# Fitting a minibinder to a bacterial N-acetyltransferase domain

The target was a bacterial N-acetyltransferase domain-containing protein. The site on it brought together one face of a helix, two strands joined by a short loop, and a second loop carrying an aromatic side chain.

Target sequence: MARDRLPVRSLREEDLAAVVRIDRKLTGFDRSAYYAAKFREVLVESGIRVSLVAEEDGIVNGFIMARVDFGEFGQVETSAVIDTIGVHPAFGGSGIGHALLSQLLLNLSTLQVETVLVQLSQENFTLQRFLHARGFVQSQRLVLAREIR

Starting minibinder, 63 residues long: SMPYIKSELPKLFRLMKKIRGNEEAEARLRETILILLDGEIEEYQKKLMEFLNRYLPEFPGEF

Predicted structure:
């Protein structure tokens, strides 16, 4: 029997192991150091906590990590950035990503955040389709890169 | 394998509901589920048998 409503809650410090475990299944790599630093950024250093996890009976099975910016380049416009989103492959197709994103967007709307941004690989067609179906469009910002020797 | 993991998960969440209220059993079952989700199938099967023997000895065939 399908379940359409999944428990979504705020990210906690104790979720680090679960997030790293899910990410390892998704990427094949142990990125513990990255996520430890990201957790500090979104839970300790950020003044506004918006990151979420999906959980069933104490088992975290998905996450969305985001931060709120009060302005780029000295602007006062409030925006948010989604840093990562992941769902354990064993829970794929269960609507968990939709539940996480929907709750994040609702919370950002309540906080009067005007724009949410995400940067993703041009080869990540699955995430591109998922986000486009939920109202994301290409932004007018350019990302330019130069290698440093 | 991912098909096996997916087939086991509904059984484990039903088991979690049967033991609801027993905090020790809940913690042990969560550990067992995490082993399954990591793909450690042999270790999962071993831990699940240990769990059933300890916490559900009167109904070993409920699965």
């Amino acid at each position: 029997m399908a379940r359409d409503r999944l428990p979504v809650r705020s990210l906690r410090e104790e979720d680090l192991a679960a997030v790293v475990r899910i990410d390892r299944k998704l990427t094949g790599f142990d990125r513990s150091a990255y996520y430890a630093a990201k957790f500090r950024e979104v839970l300790v250093e950020s003044g506004i906590r918006v990151s979420l996890v999906a959980e069933e009976d104490g088992i975290v099975n998905g996450f969305i990590m985001a931060r709120v910016d009060f302005g780029e380049f000295g602007q006062v416009e409030t925006s948010a950035v989604i840093d990562t989103i992941g769902v354990h492959p064993a829970f794929g197709g269960s609507g968990i990503g939709h539940a996480l994103l929907s709750q994040l967007l609702l919370n950002l709307s309540t906080l009067q955040v005007e724009t949410v941004l995400v940067q993703l690989s041009q080869e990540n067609f699955t995430l591109q389709r998922f986000l486009h179906a939920r109202g994301f469009v290409q932004s007018q910002r350019l990302v330019l890169a130069r290698e440093i020797r | 394998s991912m098909p096996y993991i997916k087939s086991e998960l509904p059984k484990l969440f039903r088991l979690m509901k049967k033991i609801r209220g027993n905090e020790e059993a809940e913690a042990r079952l969560r550990e067992t589920i995490l082993i399954l989700l990591d793909g450690e199938i042999e270790e999962y099967q071993k831990k699940l048998m240990e769990f059933l023997n300890r916490y559900l000895p009167e109904f070993p065939g409920e699965f």

The structures and binding effects described here were inferred by computation, and none was observed in an experiment.

In the starting model, the binder's first helix lay across the target's P89, A90 and F91 and reached the short loop at D57. Its second helix covered target I59 and extended to H88 and to the target helix around R21. In each round, a script edited the best design so far, called the parent. All edited positions belong to the binder.

## The target's short loop and neighboring helix

Round 1 modeled F to I at position 13, M to H at 16, K to H at 17 and R to K at 30, and the set appeared to impair binding severely. All four original residues had touched target D57: F13 and M16 by packing, K17 through a salt bridge, and R30 through a hydrogen bond to its backbone. The variant could not be placed reliably, perhaps because so much changed around one loop. The starting design remained the parent.

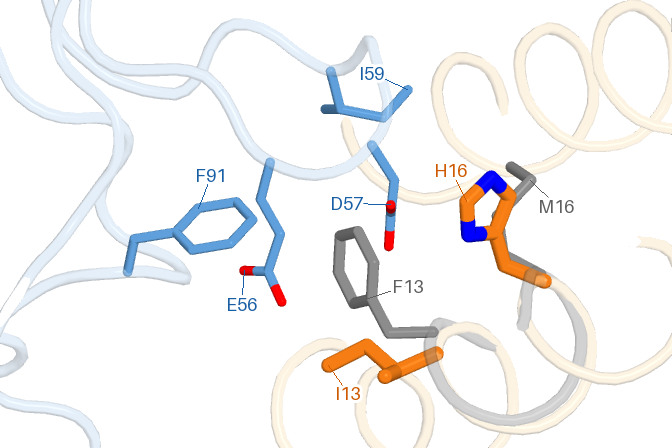
F to I at 13 and M to H at 16 on the parent's pose, with old side chains gray, new ones orange, and target E56, D57, I59 and F91 blue. In every panel, a dashed line is a polar contact in that particular model; the description keeps to bonds found in a majority of the models.

In round 2, R to E at position 28 and L to W at 34 rendered the binder far more potent in the prediction. Both sit on helix 2, though position 28 made no lasting target contact before or after. L34 had rested against target R21 and I59, and W34 kept both while also reaching A18. The broad indole ring probably covered more nonpolar surface, including the arginine's hydrocarbon stem, although the edits were not tested separately. A backbone hydrogen bond between binder D38 and target K25 disappeared. Both edits were carried forward.

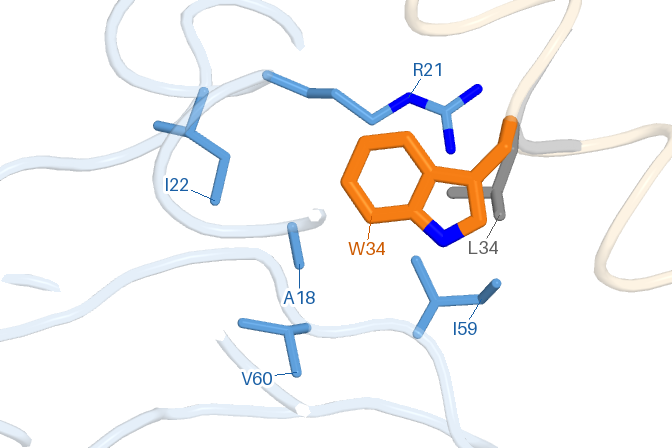
L to W at 34, beside target A18, R21, I22, I59 and V60.

## The contact faces of binder helices 1 and 2

Round 3 combined K to E at position 6, L to R at 9, R to M at 20 and I to V at 33, and the predicted grip loosened sharply. In the parent, K6 lay against target A90, L9 against F91 and I33 against I59, while binder R20 paired with target D57. No dependable pose emerged. Placing a charge where leucine had met an aromatic ring, while removing a salt bridge, was plausibly costly.

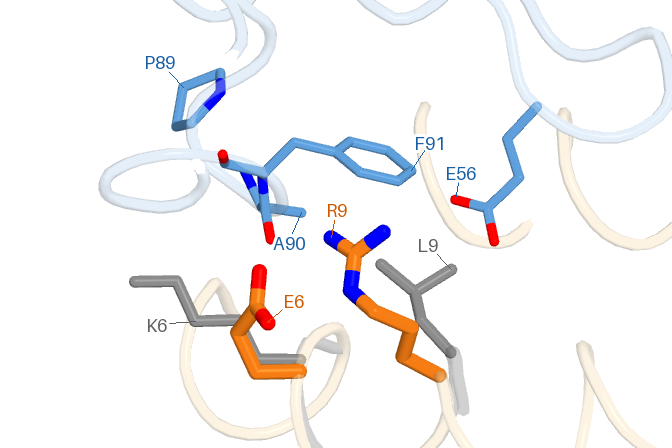
L to R at 9 and K to E at 6, overlaid on the parent's pose near target P89, A90 and F91.

According to the model, round 4's L to N at position 12, E to K at 26, W to Q at 34 and N to E at 53 likely diminished binding greatly. Of the replaced residues, only W34 had held steady contact with the target, and glutamine offers much less nonpolar surface. A polar residue at 12 may also have unsettled the binder's fold, but the variant's placement was too uncertain to tell.

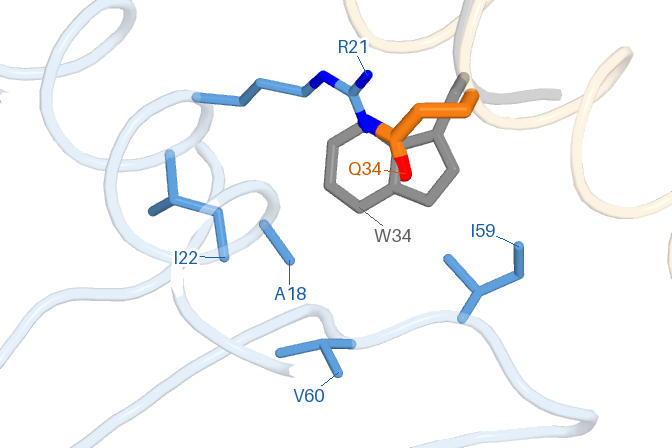
W to Q at 34, with target A18, R21 and I59.

Once round 5 introduced I to V at position 5, L to P at 9, F to A at 13 and I to F at 33, the computed interaction weakened drastically. I5 had only grazed target A90, whereas F13 had spanned target E56, D57, I59 and F91. Alanine could hardly fill that space, and proline tends to break a helix. Either could explain why no convincing complex formed.

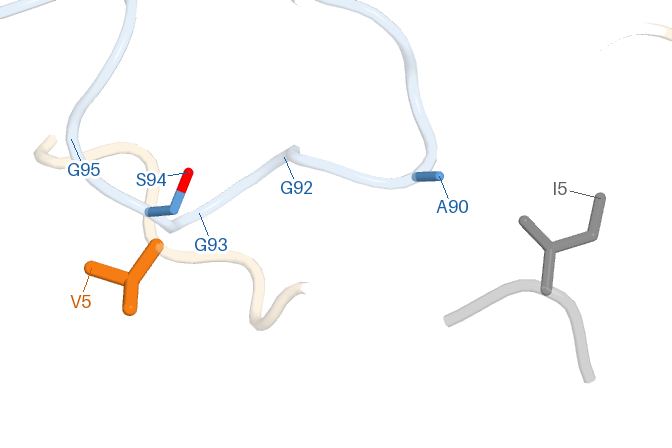
I to V at 5, superimposed on the parent's pose near target A90, G92 and G93.

Round 6 brought M to S at position 2, F to L at 13, L to F at 37 and D to S at 38, which on this prediction would make binding much weaker. M2 had covered target P89 and A90, L37 had nestled against target H88 and F91, and D38 had formed a salt bridge with target R21. The new contacts were unresolved, but serine supplies neither methionine's reach nor aspartate's charge.

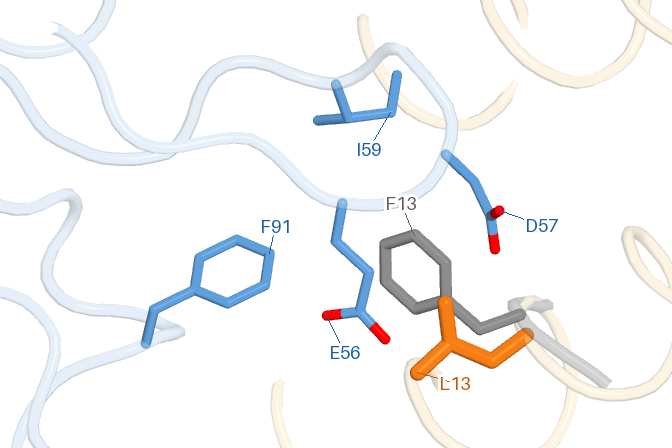
F to L at 13, laid onto the parent's pose beside target E56, D57, I59 and F91.

Modeled in round 7 were M to F at position 2, K to M at 6, L to W at 9 and M to N at 16, which appeared to hurt binding badly. The original helix 1 residues had lined the target from P89, A90 and F91 to D57. Bulky rings at 2 and 9 may have crowded this surface, though there was no trustworthy pose to check. The round 2 design was still the parent.

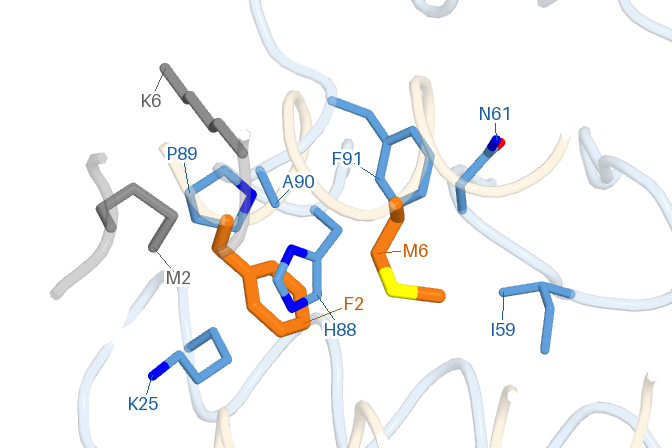
M to F at 2 and K to M at 6 on the parent's pose, near target H88, P89, A90 and F91.

## Around target I59 and F91

In round 8, E to Q at position 8, T to V at 32, W to F at 34 and L to I at 48 left the binder with far lower predicted potency. F34 still met target R21 and I59 but lacked tryptophan's contact with A18. The other positions had no steady contacts in either design. The smaller ring offered a plausible explanation, although indirect effects of the accompanying edits could not be excluded.

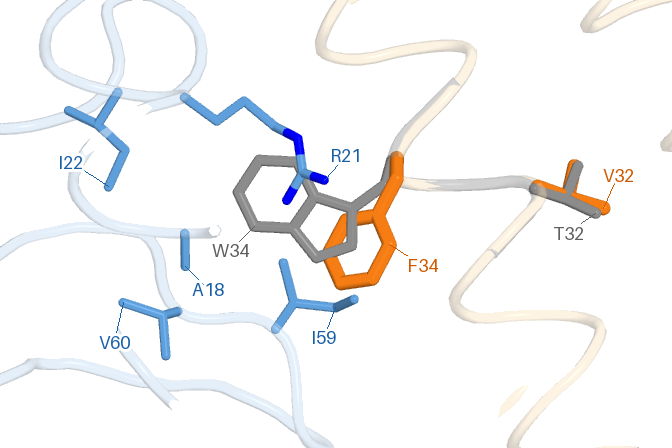
W to F at 34 and T to V at 32, with target A18, R21 and I59.

With round 9's L to Y at position 9, F to Y at 13, M to N at 16 and G to D at 39, the modeled grip slackened greatly. L9 and F13 had both leaned on target F91, M16 had met target D57, and G39 had just brushed target K25. The variant found no clear placement. Tyrosine hydroxyls are costly to bury without a partner, which may have contributed.

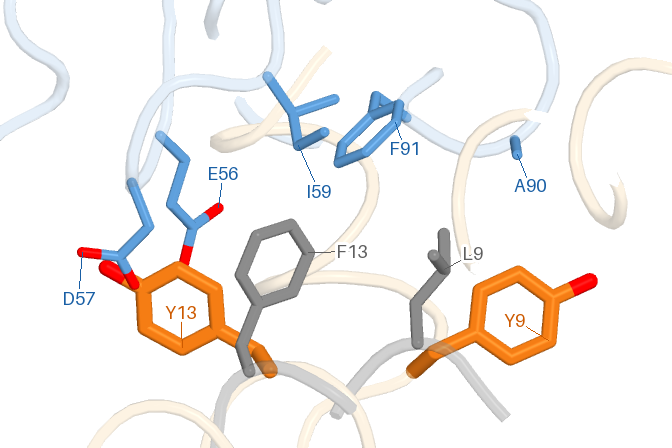
F to Y at 13 and L to Y at 9, overlaid on the parent's pose by target D57, I59, A90 and F91.

The model suggested that round 10's L to Y at position 9 and R to T at 30 likely reduced binding by a wide margin. R30 had lain along target G58 and I59 while hydrogen bonding to the backbone of D57, a reach threonine probably could not match. With no reliable pose, and with L9's contact to target F91 also at stake, neither edit could take the blame alone.

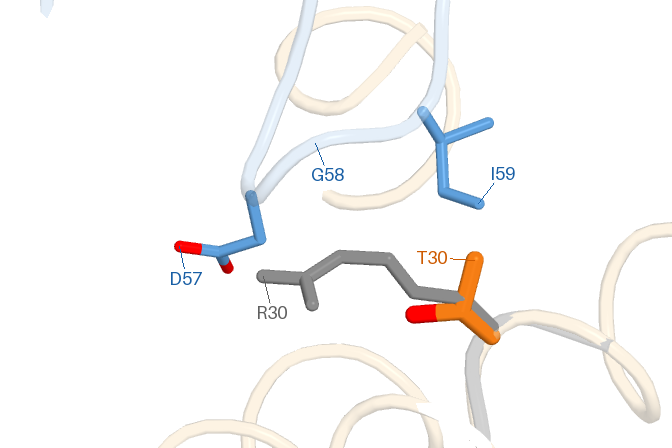
R to T at 30 on the parent's pose, next to target D57, G58 and I59.

After round 11 introduced I to F at position 33, W to F at 34, D to E at 38 and G to D at 39, the predicted interaction became far weaker. I33 and W34 had shared target I59, and enlarging one while shrinking the other may have spoiled their fit. Glutamate kept the charge that had paired with target R21, but the pose was too uncertain to show whether that bridge survived.

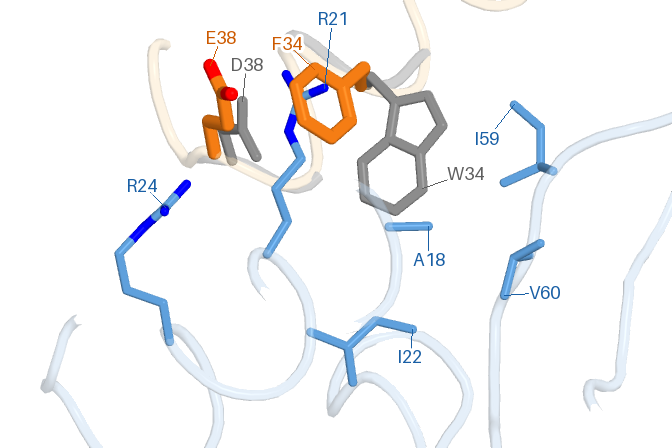
W to F at 34 and D to E at 38, superimposed on the parent's pose near target A18, R21, R24 and I59.

Round 12's M to I at position 2, F to N at 13, W to Q at 34 and L to R at 37 would, as predicted, make binding much weaker. F13, W34 and L37 had together covered much of the surface around target I59 and F91. Making them all polar or charged probably removed much of the drive to associate, and no credible pose resulted. The parent stayed unchanged.

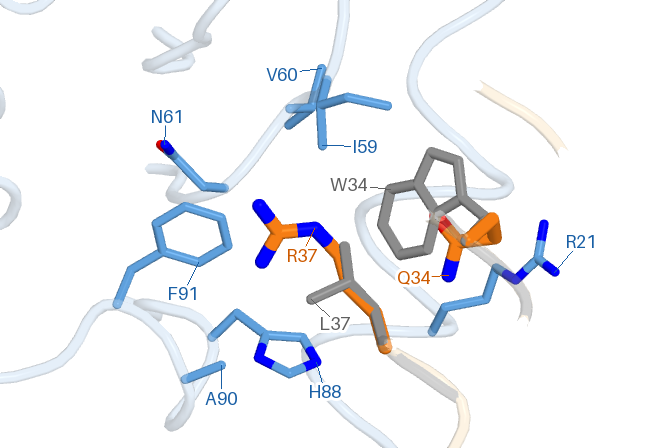
W to Q at 34 and L to R at 37, laid onto the parent's pose by target R21, I59, H88 and F91.

## The rim of the interface and the scaffold behind it

Round 13 modeled T to I at position 32, Q to K at 45, Y to F at 55 and P to I at 60, and together they appeared to enhance binding. These positions, spread over helices 2, 3 and 4, had no persistent target contact before or after, so contacts did not explain the gain. Better internal packing or a steadier helix without proline was possible. All four edits entered the new parent.

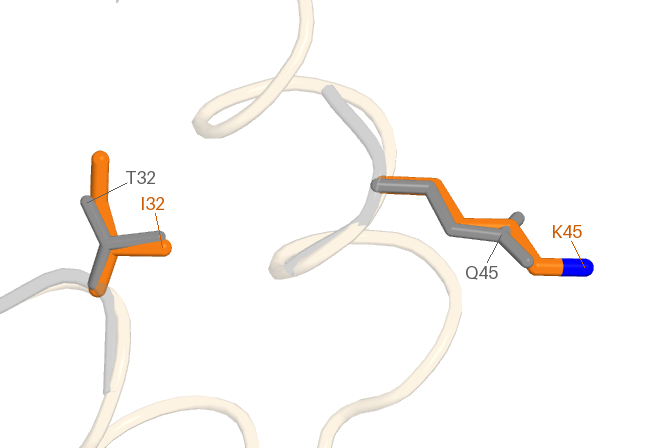
T to I at 32 and Q to K at 45, with no target residue close enough to draw.

In round 14, K to R at position 6 and G to K at 61 left predicted potency about where it was. R6 kept the packing against target A90 and added hydrogen bonds to the backbone of target P89 and G92. Meanwhile, binder L9 lost the contact it had with A90 in this parent, which may have offset the gain. Position 61 stayed out of the interface, and neither edit was kept.

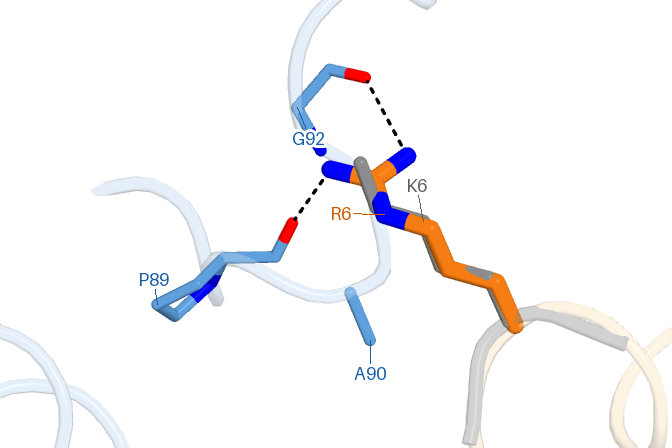
K to R at 6, beside target P89, A90 and G92.

With S to K at position 7 and E to D at 40 in round 15, the computed grip neither tightened nor loosened appreciably. Position 7 on helix 1 and position 40 in a loop had no steady target partner in either form. The added charge and shorter acid probably faced solvent. The parent was retained.

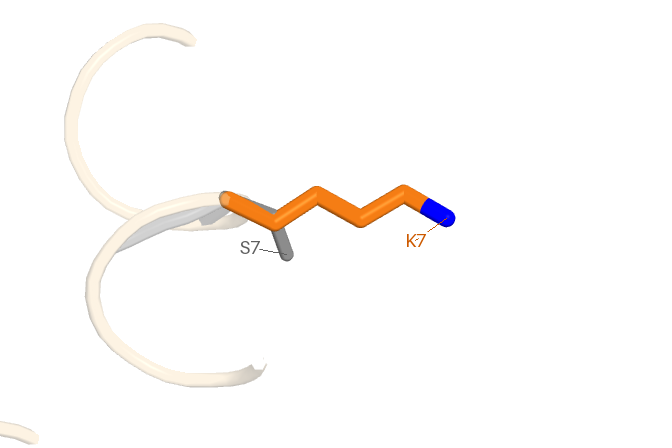
S to K at 7, with no target residue within drawing distance.

By the model's account, round 16's E to D at position 40 and R to K at 54 likely had little effect on binding. Both edits preserved charge, and neither the loop position nor the one on helix 3 engaged the target before or after. They were not carried forward.

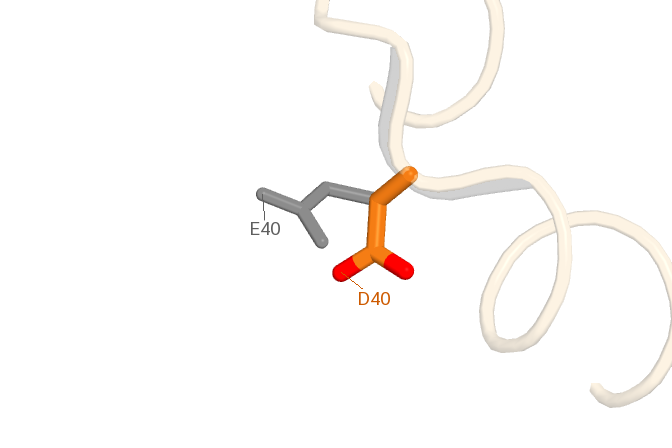
E to D at 40, with no target residue near enough to show.

## From the target's helix across to its loops

Once round 17 introduced P to R at position 3, E to K at 26, W to L at 34 and K to G at 45, the modeled interaction weakened. Leucine again touched target R21 and I59 without reaching A18, echoing phenylalanine in round 8. The other positions made no steady contacts, though glycine may have destabilized helix 3. This supported a role for tryptophan's reach without isolating it.

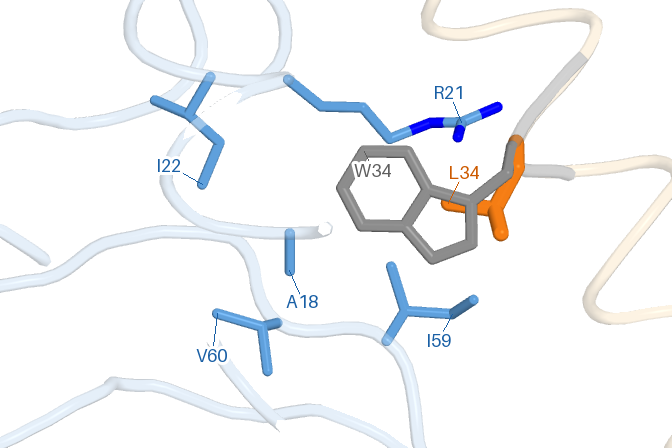
W to L at 34, near target A18, R21 and I59.

Round 18 made K to R at position 6, R to F at 30, I to L at 33 and W to Y at 34, which on this prediction would leave binding far weaker. Phenylalanine's side chain could not replace R30's hydrogen bond to target D57, and the edits at 33 and 34 reshaped the surface facing target I59. No firm pose was found. Since R6 had been tolerated in round 14, the helix 2 edits were the likelier cause.

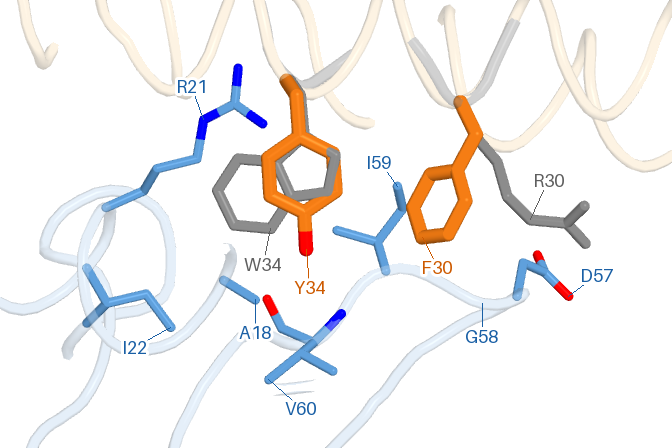
W to Y at 34 and R to F at 30 on the parent's pose, with target A18, R21, D57, G58 and I59.

Round 19 modeled K to I at position 6, L to E at 9, F to K at 13 and W to D at 34, and binding appeared to suffer greatly. L9, F13 and W34 had supplied nonpolar packing across target A90, F91, I59 and A18. Their charged replacements would probably resist leaving water for that surface, and the variant had no well-defined placement. It was discarded.

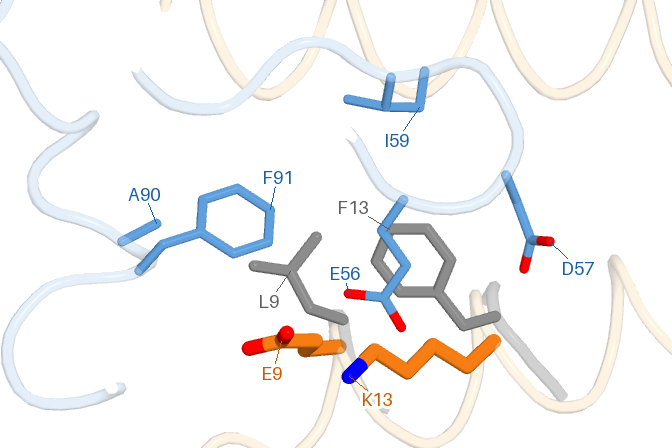
F to K at 13 and L to E at 9, overlaid on the parent's pose near target E56, D57, I59, A90 and F91.

## The whole interface

The best design came from round 13 and was predicted to bind far better than the start. It carried R to E at position 28, T to I at 32, L to W at 34, Q to K at 45, Y to F at 55 and P to I at 60.

Final sequence: SMPYIKSELPKLFRLMKKIRGNEEAEAELREIIWILLDGEIEEYKKKLMEFLNRFLPEFIGEF

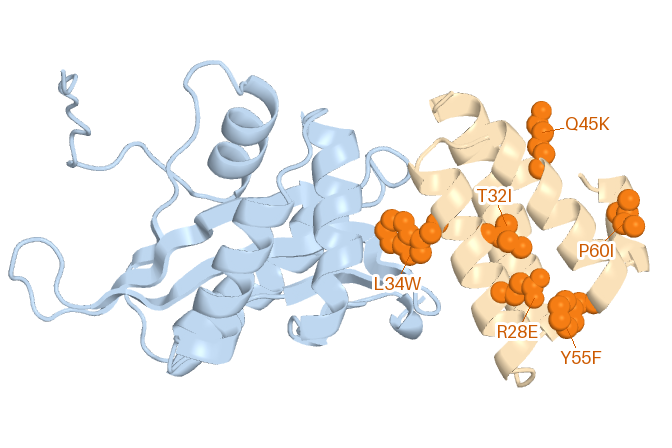
The final complex, with the target pale blue, the binder pale orange and side chains that differ from the start as orange spheres.

For this target, the predictions favored a closely fitted nonpolar face. On binder helix 1, that meant M2 and the long side chain of K6 against target A90, L9 against target A90 and F91, and the ring of F13 spanning target E56, D57, I59 and F91. On helix 2, it meant aliphatic I33 on target I59, L37 against target H88 and F91, and a large aromatic, W34, reaching across target A18, R21 and I59.

Polar contacts framed that face. Binder R30 hydrogen bonded to the backbone of target D57, where binder M16 also packed. Binder L37 made a backbone hydrogen bond with target H88, and the acidic binder D38 paired with target R21. The starting salt bridges from binder K17 and R20 were absent from the final model.

Because edits always came in groups, the preferences at single positions remain inferences. The predictions disfavored sets that put charged or polar residues at 9, 13, 34 or 37, shrank W34, replaced R30 or placed proline in the middle of helix 1. They favored keeping the nonpolar face and its polar anchors intact, and left more room for change away from the target.